Designing a nanobody against a RelE/ParE family toxin

The target is a bacterial type II toxin-antitoxin system RelE/ParE family toxin: MYEIKIKPSALKEFKKLSDDIKGQIRSKVEQLREEPRHSGVSKLTGRNDVYRMRAGIYGVLFQVDDDEHIVRILSVRKRNKAYK

The starting nanobody, numbered sequentially like the target, is: QVQLVESGGRLVQTGGSLRLSCAASGDTLDAATVGWFRQAPGKEREFVAAINWVFGRTYYADSVAGRFTISRDNAKNTVALQMNSLKPEDTAIYYCAAAGEGSTYYRPDYWGQGTQVTVSS

All structures and outcomes are computed rather than measured, with each effect read from a comparison of predicted interfaces.

Round 1. With tyrosine 106 to leucine and arginine 107 to isoleucine, is the binder predicted to at least match the starting design?

Result: No, it falls far short. In CDR3, Tyr106 grazes target Glu68 and Arg107 forms a salt bridge with it, whereas the variant has no reliable pose. Losing the charge pair may matter, but the mutations are not tested separately.

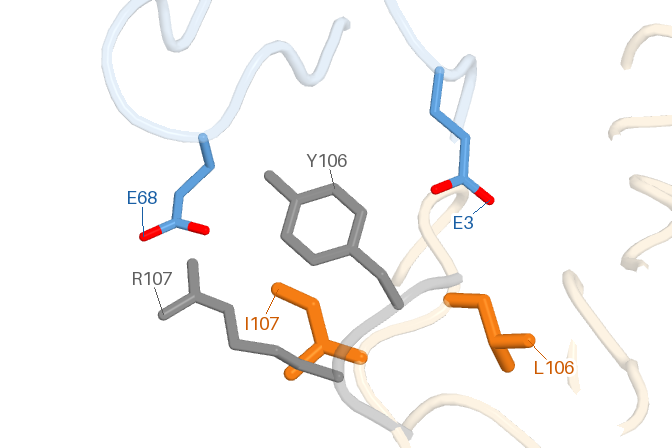
Tyrosine 106 to leucine and arginine 107 to isoleucine, overlaid on the earlier pose near target Glu3 and Glu68, with old side chains gray, new ones orange and target residues blue. The close-ups each come from a single predicted structure, whose polar contacts are dashed; a bond that most other predictions lack is treated as absent in the text.

Round 2. Is aspartate 30 to glutamate, in CDR1, expected to let the binder engage the target more strongly?

Result: Yes, more strongly, and the variant becomes the current lead. The glutamate keeps the salt bridge to target Lys15 but gives up close packing against Leu11 and Lys15. Its extra reach may suit the charge pair, though the contacts show no obvious gain.

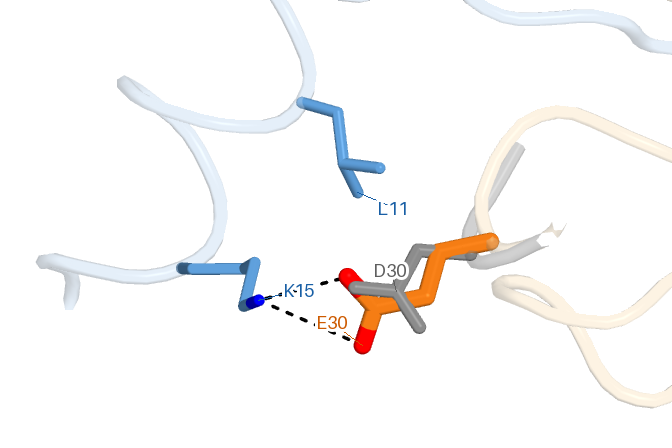
Aspartate 30 to glutamate, beside target Leu11 and Lys15.

Round 3. Is glycine 102 to isoleucine, in CDR3, worth keeping for predicted binding?

Result: No, predicted binding declines sharply. Gly102 lies at the fringe of target Glu68, Ile70 and Arg72, and with isoleucine the complex cannot be placed with confidence. A side chain that branches next to the backbone may strain this loop.

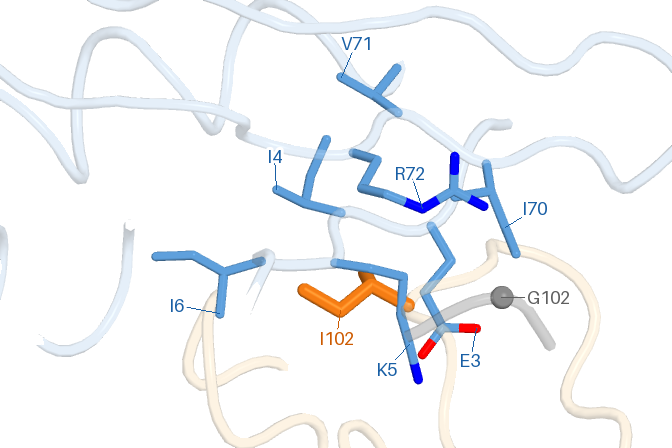
Glycine 102 to isoleucine, overlaid on the earlier pose near target Lys5, Ile70 and Arg72.

Round 4. Does phenylalanine 55 to tyrosine, in CDR2, give the target a stronger predicted partner than the current lead?

Result: No, a far weaker one. Phe55 rests against target Ile4, Ile6 and Val29, while the tyrosine variant finds no dependable pose. This hydrophobic patch probably offers the added hydroxyl neither room nor a hydrogen-bond partner.

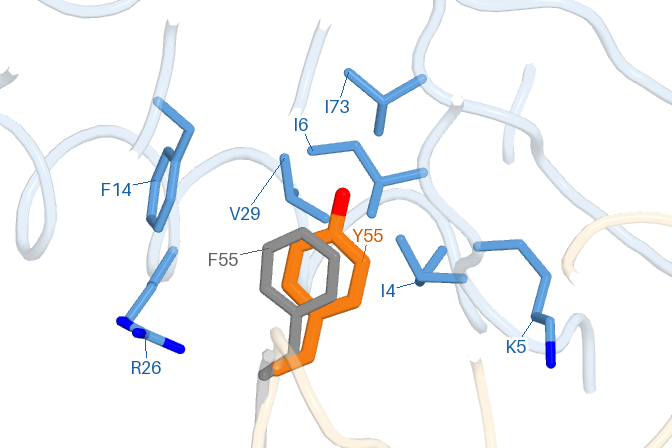
Phenylalanine 55 to tyrosine, overlaid on the earlier pose among target Ile4, Ile6, Phe14 and Val29.

Round 5. With alanine 31 to asparagine and glycine 102 to tyrosine, is the binder predicted to be at least as good as the current lead?

Result: Yes, it surpasses it, and both mutations carry forward. Like alanine, Asn31 in CDR1 only brushes target Ile6, Pro8 and Leu11. Tyr102 lies against target Arg72, a favorable pairing of ring and cation. Binder Glu101 also gains a salt bridge to that arginine, and Phe55 meets target Arg26. Neither mutation can be credited alone.

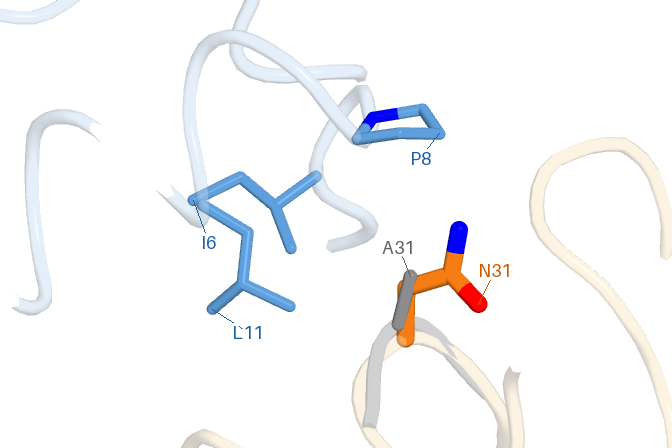
Alanine 31 to asparagine, beside target Ile6, Pro8 and Leu11.

Round 6. Will arginine 57 to phenylalanine, in CDR2, strengthen the binder's modelled grip?

Result: Yes, greatly, making this the current lead. Arg57 forms a salt bridge with target Glu30 but sits against the like-charged Arg33. Phe57 nestles among target Ile4, Arg26, Val29, Glu30 and Arg33, and relief from repulsion plus broader packing probably outweighs the lost bridge. Binder Asn31 now hydrogen-bonds to the target's Ile6 backbone, although binder Thr33 and Tyr59 give up hydrogen bonds.

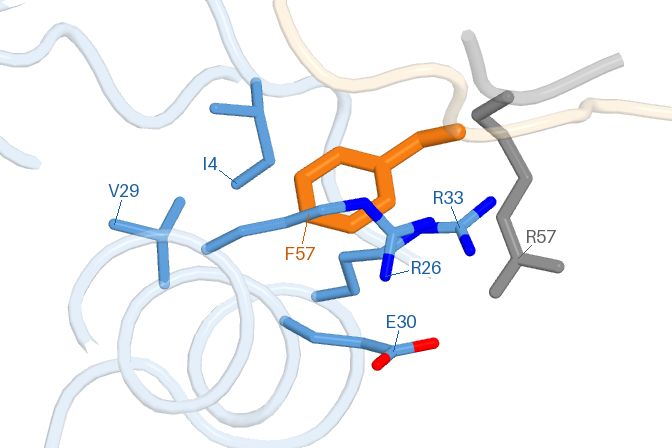
Arginine 57 to phenylalanine, among target Ile4, Arg26, Val29, Glu30 and Arg33.

Round 7. If phenylalanine 57 to valine is adopted, does predicted binding benefit?

Result: No, it declines, and Phe57 stays. Valine still touches target Ile4, Glu30 and Arg33 but no longer reaches Arg26 or Val29. It seems too small to fill the site.

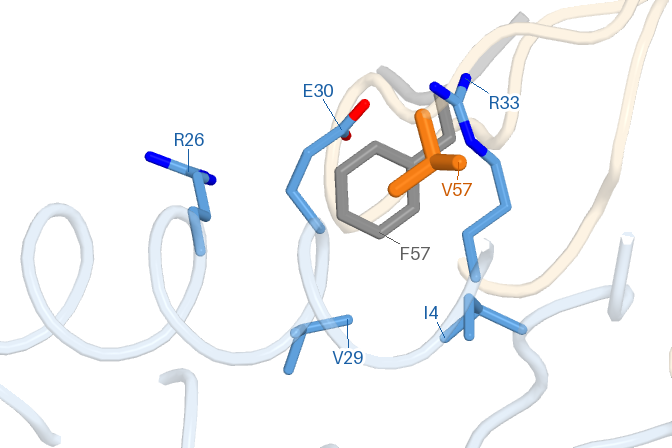
Phenylalanine 57 to valine, with target Ile4, Arg26, Val29, Glu30 and Arg33.

Round 8. Does phenylalanine 55 to alanine make a stronger modelled partner for the target?

Result: No, a much weaker one. Alanine keeps the backbone hydrogen bond to target Arg26 but loses the ring's packing against Ile4, Ile6, Phe14 and Arg26. Binder Asn31 also loses its hold. The ring appears to be a hydrophobic anchor.

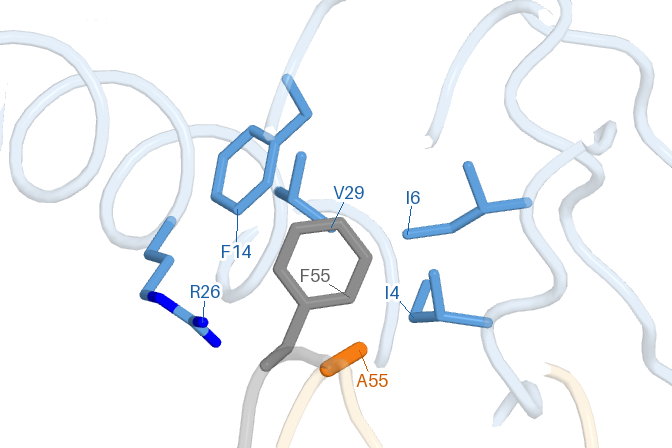
Phenylalanine 55 to alanine, with target Ile4, Ile6, Phe14 and Arg26.

Round 9. Is threonine 104 to arginine, in CDR3, predicted to meet the bar set by the current lead?

Result: Yes, it roughly matches it, but is not adopted. Thr104 hydrogen-bonds to target Glu3. Arginine forms salt bridges with Glu3 and Glu68, lies against Ile70 and bonds to the backbone of Glu68 and His69. Binder Asn52, Tyr105 and Tyr106 lose hydrogen bonds, however, which may cancel the gains.

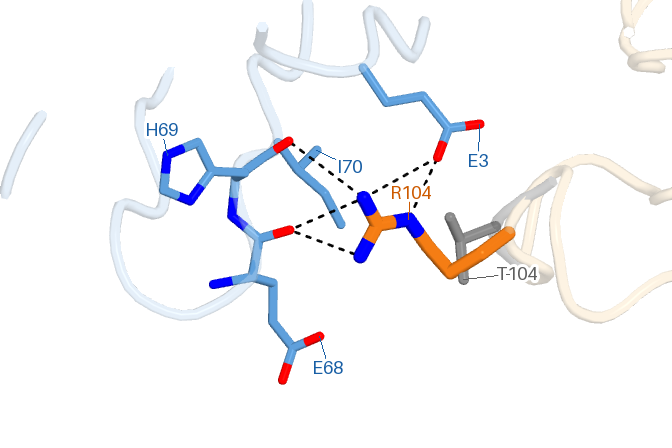
Threonine 104 to arginine, near target Glu3, Glu68, His69 and Ile70.

Round 10. Is tyrosine 59 to arginine, in CDR2, expected to make the binder engage more strongly?

Result: No, about as strongly, so Tyr59 stays. The tyrosine leans on target Glu3 and Arg33 and hydrogen-bonds to the Ile4 backbone. Arginine instead touches target Met1 and bonds to its backbone, while sitting near the positive Arg33. The exchange appears roughly even.

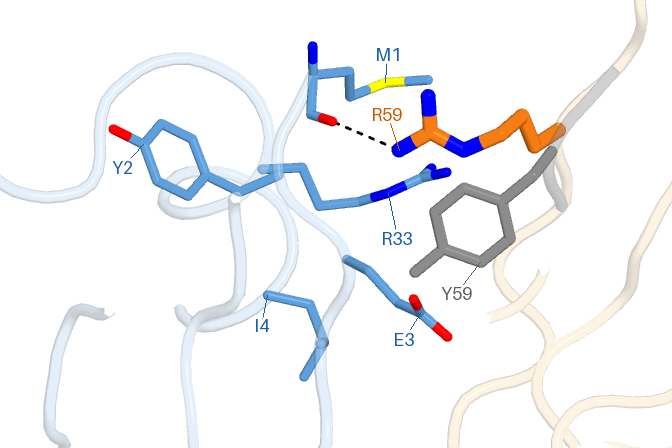
Tyrosine 59 to arginine, near target Met1, Glu3, Ile4 and Arg33.

Round 11. Would phenylalanine 57 to tryptophan be worth keeping for predicted binding?

Result: No, predicted binding drops steeply. Tryptophan touches the same target residues and adds a hydrogen bond to target Glu30. Yet binder Phe55 loses contact with target Ile6, and binder Thr58 loses its backbone bond to Arg33. The larger ring may displace its neighbors.

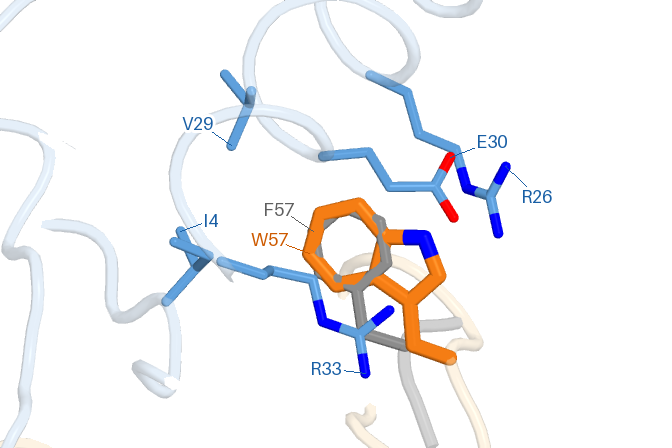
Phenylalanine 57 to tryptophan, among target Ile4, Arg26, Val29, Glu30 and Arg33.

Round 12. Does tyrosine 59 to tryptophan offer the target a stronger predicted partner?

Result: No, a weaker one. Tryptophan stays against target Glu3 and Arg33 but drops the bond to the Ile4 backbone, and binder Phe55 slips off target Ile6. Arginine drops that bond without penalty, so the trouble may be tryptophan's bulk or its lack of a replacement bond.

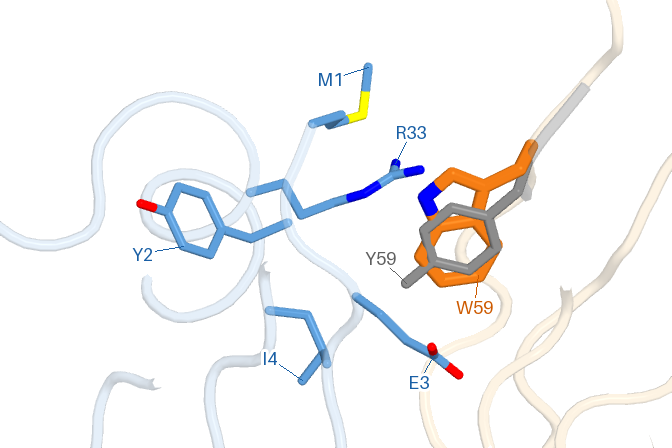
Tyrosine 59 to tryptophan, near target Glu3, Ile4 and Arg33.

Round 13. With asparagine 52 to phenylalanine and phenylalanine 55 to valine, both in CDR2, is the binder predicted to equal or beat the current lead?

Result: No, it falls well short. Phe52 trades a hydrogen bond to the target's Ile4 backbone for packing against Ile4 and Ile6. Val55 loses those same residues while keeping Phe14 and Arg26. The relocated ring apparently cannot compensate, though either mutation could be responsible.

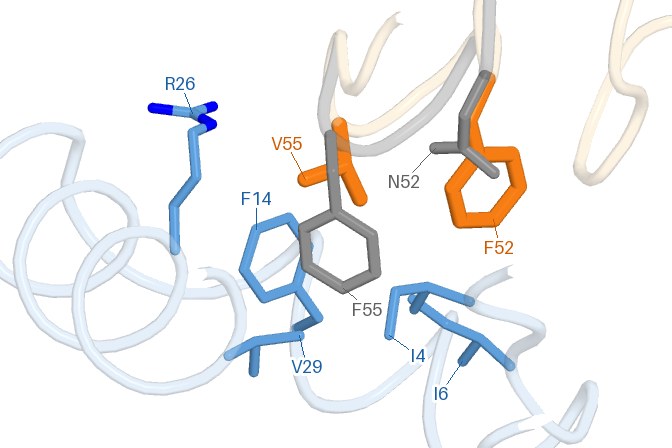
Asparagine 52 to phenylalanine and phenylalanine 55 to valine, with target Ile4, Ile6, Phe14 and Arg26.

Round 14. Will valine 54 to phenylalanine, in CDR2, tighten the modelled binding?

Result: No, it weakens it. Val54 fits against target Ile6, Leu11 and Phe14, whereas phenylalanine retains only Leu11. The ring is probably too large to settle where valine does.

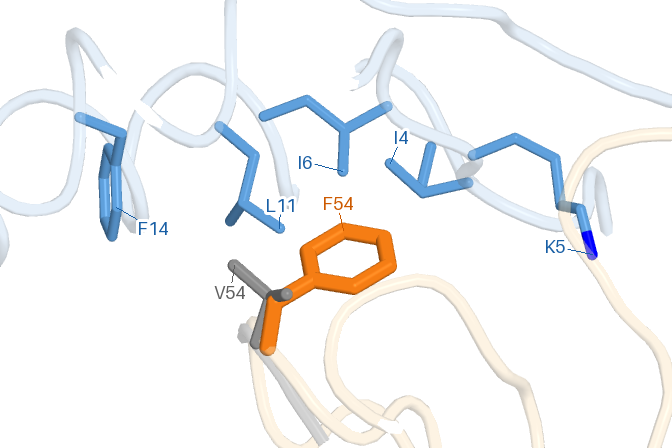
Valine 54 to phenylalanine, beside target Ile6, Leu11 and Phe14.

Round 15. If tyrosine 105 to proline is adopted in CDR3, does predicted binding improve?

Result: No, it declines sharply. Both residues touch target Glu3, but only Tyr105 makes a backbone hydrogen bond to it. Proline has no amide hydrogen and restricts the backbone, which may explain this loss and that of binder Tyr106's bond to the target's Glu68 backbone.

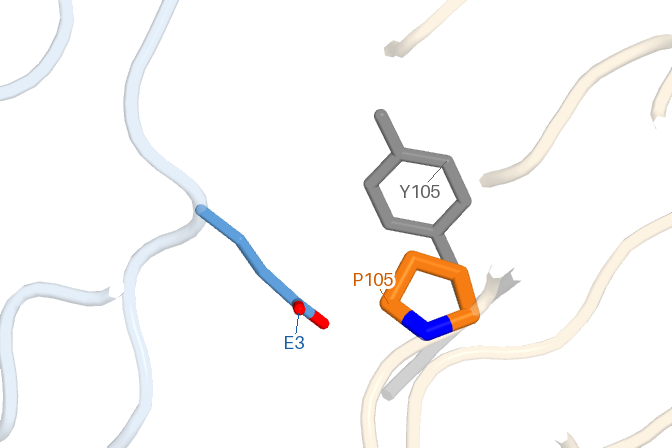
Tyrosine 105 to proline, beside target Glu3.

Round 16. Do phenylalanine 55 to tyrosine and phenylalanine 57 to tyrosine together give the target a stronger predicted partner?

Result: No, a far weaker one. The original rings cover the surface from target Ile4, Ile6 and Phe14 across to Arg33, but the variant has no trustworthy pose. Tyr55 alone does the same in round 4, so the effect of Tyr57 remains unknown.

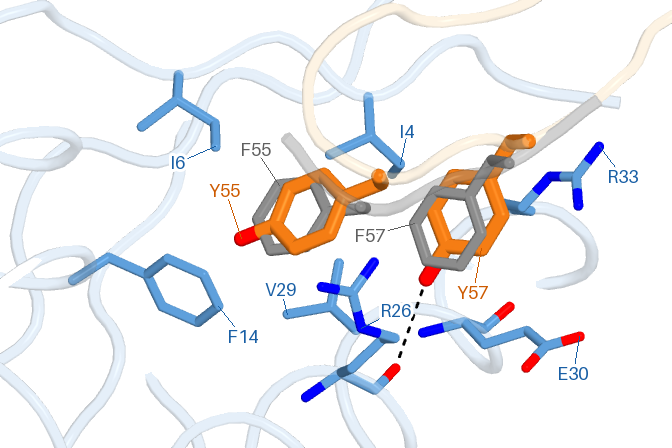
Phenylalanine 55 to tyrosine and phenylalanine 57 to tyrosine, overlaid on the earlier pose near target Ile4, Ile6, Phe14, Arg26 and Arg33.

Round 17. Is tyrosine 102 to phenylalanine predicted to keep the binder at least level with the current lead?

Result: Yes, about level, and Tyr102 stays. In the current lead the tyrosine only skims target Pro8, and phenylalanine makes no lasting contact. The hydroxyl seems to contribute little.

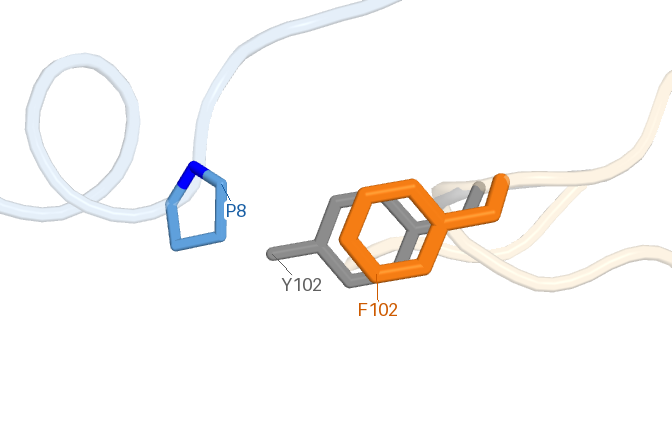
Tyrosine 102 to phenylalanine, near target Pro8.

Round 18. Is asparagine 31 to isoleucine expected to let the binder hold the target more strongly?

Result: No, far less strongly. Asn31 hydrogen-bonds to the target's Ile6 backbone and rests on Leu11, while isoleucine keeps no consistent contact. Binder Glu30 also loses target Leu11 and its salt bridge to Lys15. The polar amide probably helps hold CDR1 in place.

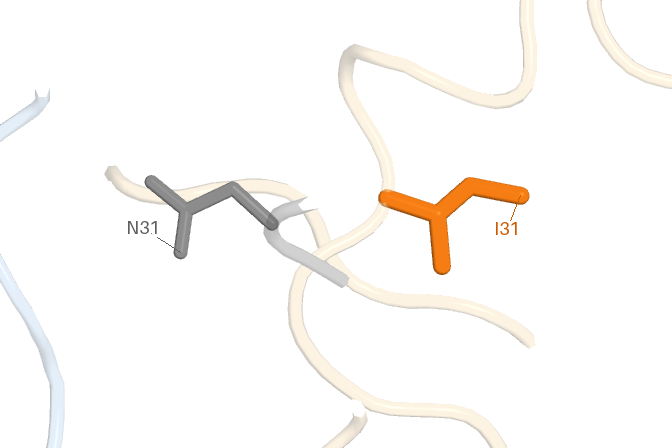
Asparagine 31 to isoleucine, with the earlier binder overlaid on the new pose and no target residue near enough to draw.

The best design overall comes from round 6 and has a confidently modelled interface, with binding predicted to be far better than at the start. It carries aspartate 30 to glutamate, alanine 31 to asparagine, arginine 57 to phenylalanine and glycine 102 to tyrosine.

Its sequence is: QVQLVESGGRLVQTGGSLRLSCAASGDTLENATVGWFRQAPGKEREFVAAINWVFGFTYYADSVAGRFTISRDNAKNTVALQMNSLKPEDTAIYYCAAAGEYSTYYRPDYWGQGTQVTVSS

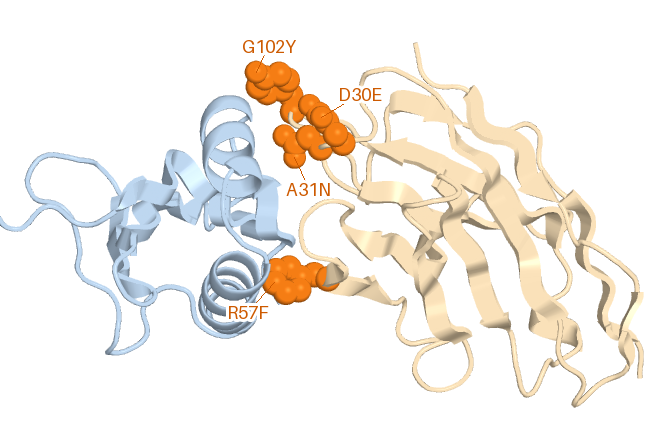
The final complex, with the target pale blue, the binder pale orange and side chains that differ from the start as orange spheres.

The predictions favor a closely fitted hydrophobic core in the binder's CDR2: compact Val54 against target Ile6, Leu11 and Phe14, Phe55 against Ile4, Ile6, Phe14 and Arg26, and Phe57 between Ile4 and the helix bearing Arg26 to Arg33. Around it they favor polar contacts, with binder Glu30 paired to target Lys15 and binder Asn31 and Asn52 bonded to the target's backbone. In CDR3, the favored design has backbone bonds to target Glu3 and Lys5, and binder Arg107 paired with target Glu68.

Binder position 59 accepts tyrosine or arginine, 102 tyrosine or phenylalanine, and 104 threonine or arginine. The predictions argue against a ring at 54, a smaller side chain or an added hydroxyl at 55, arginine or valine at 57, tryptophan at 57 or 59, isoleucine at 31 or 102, proline at 105, and making 106 and 107 both aliphatic.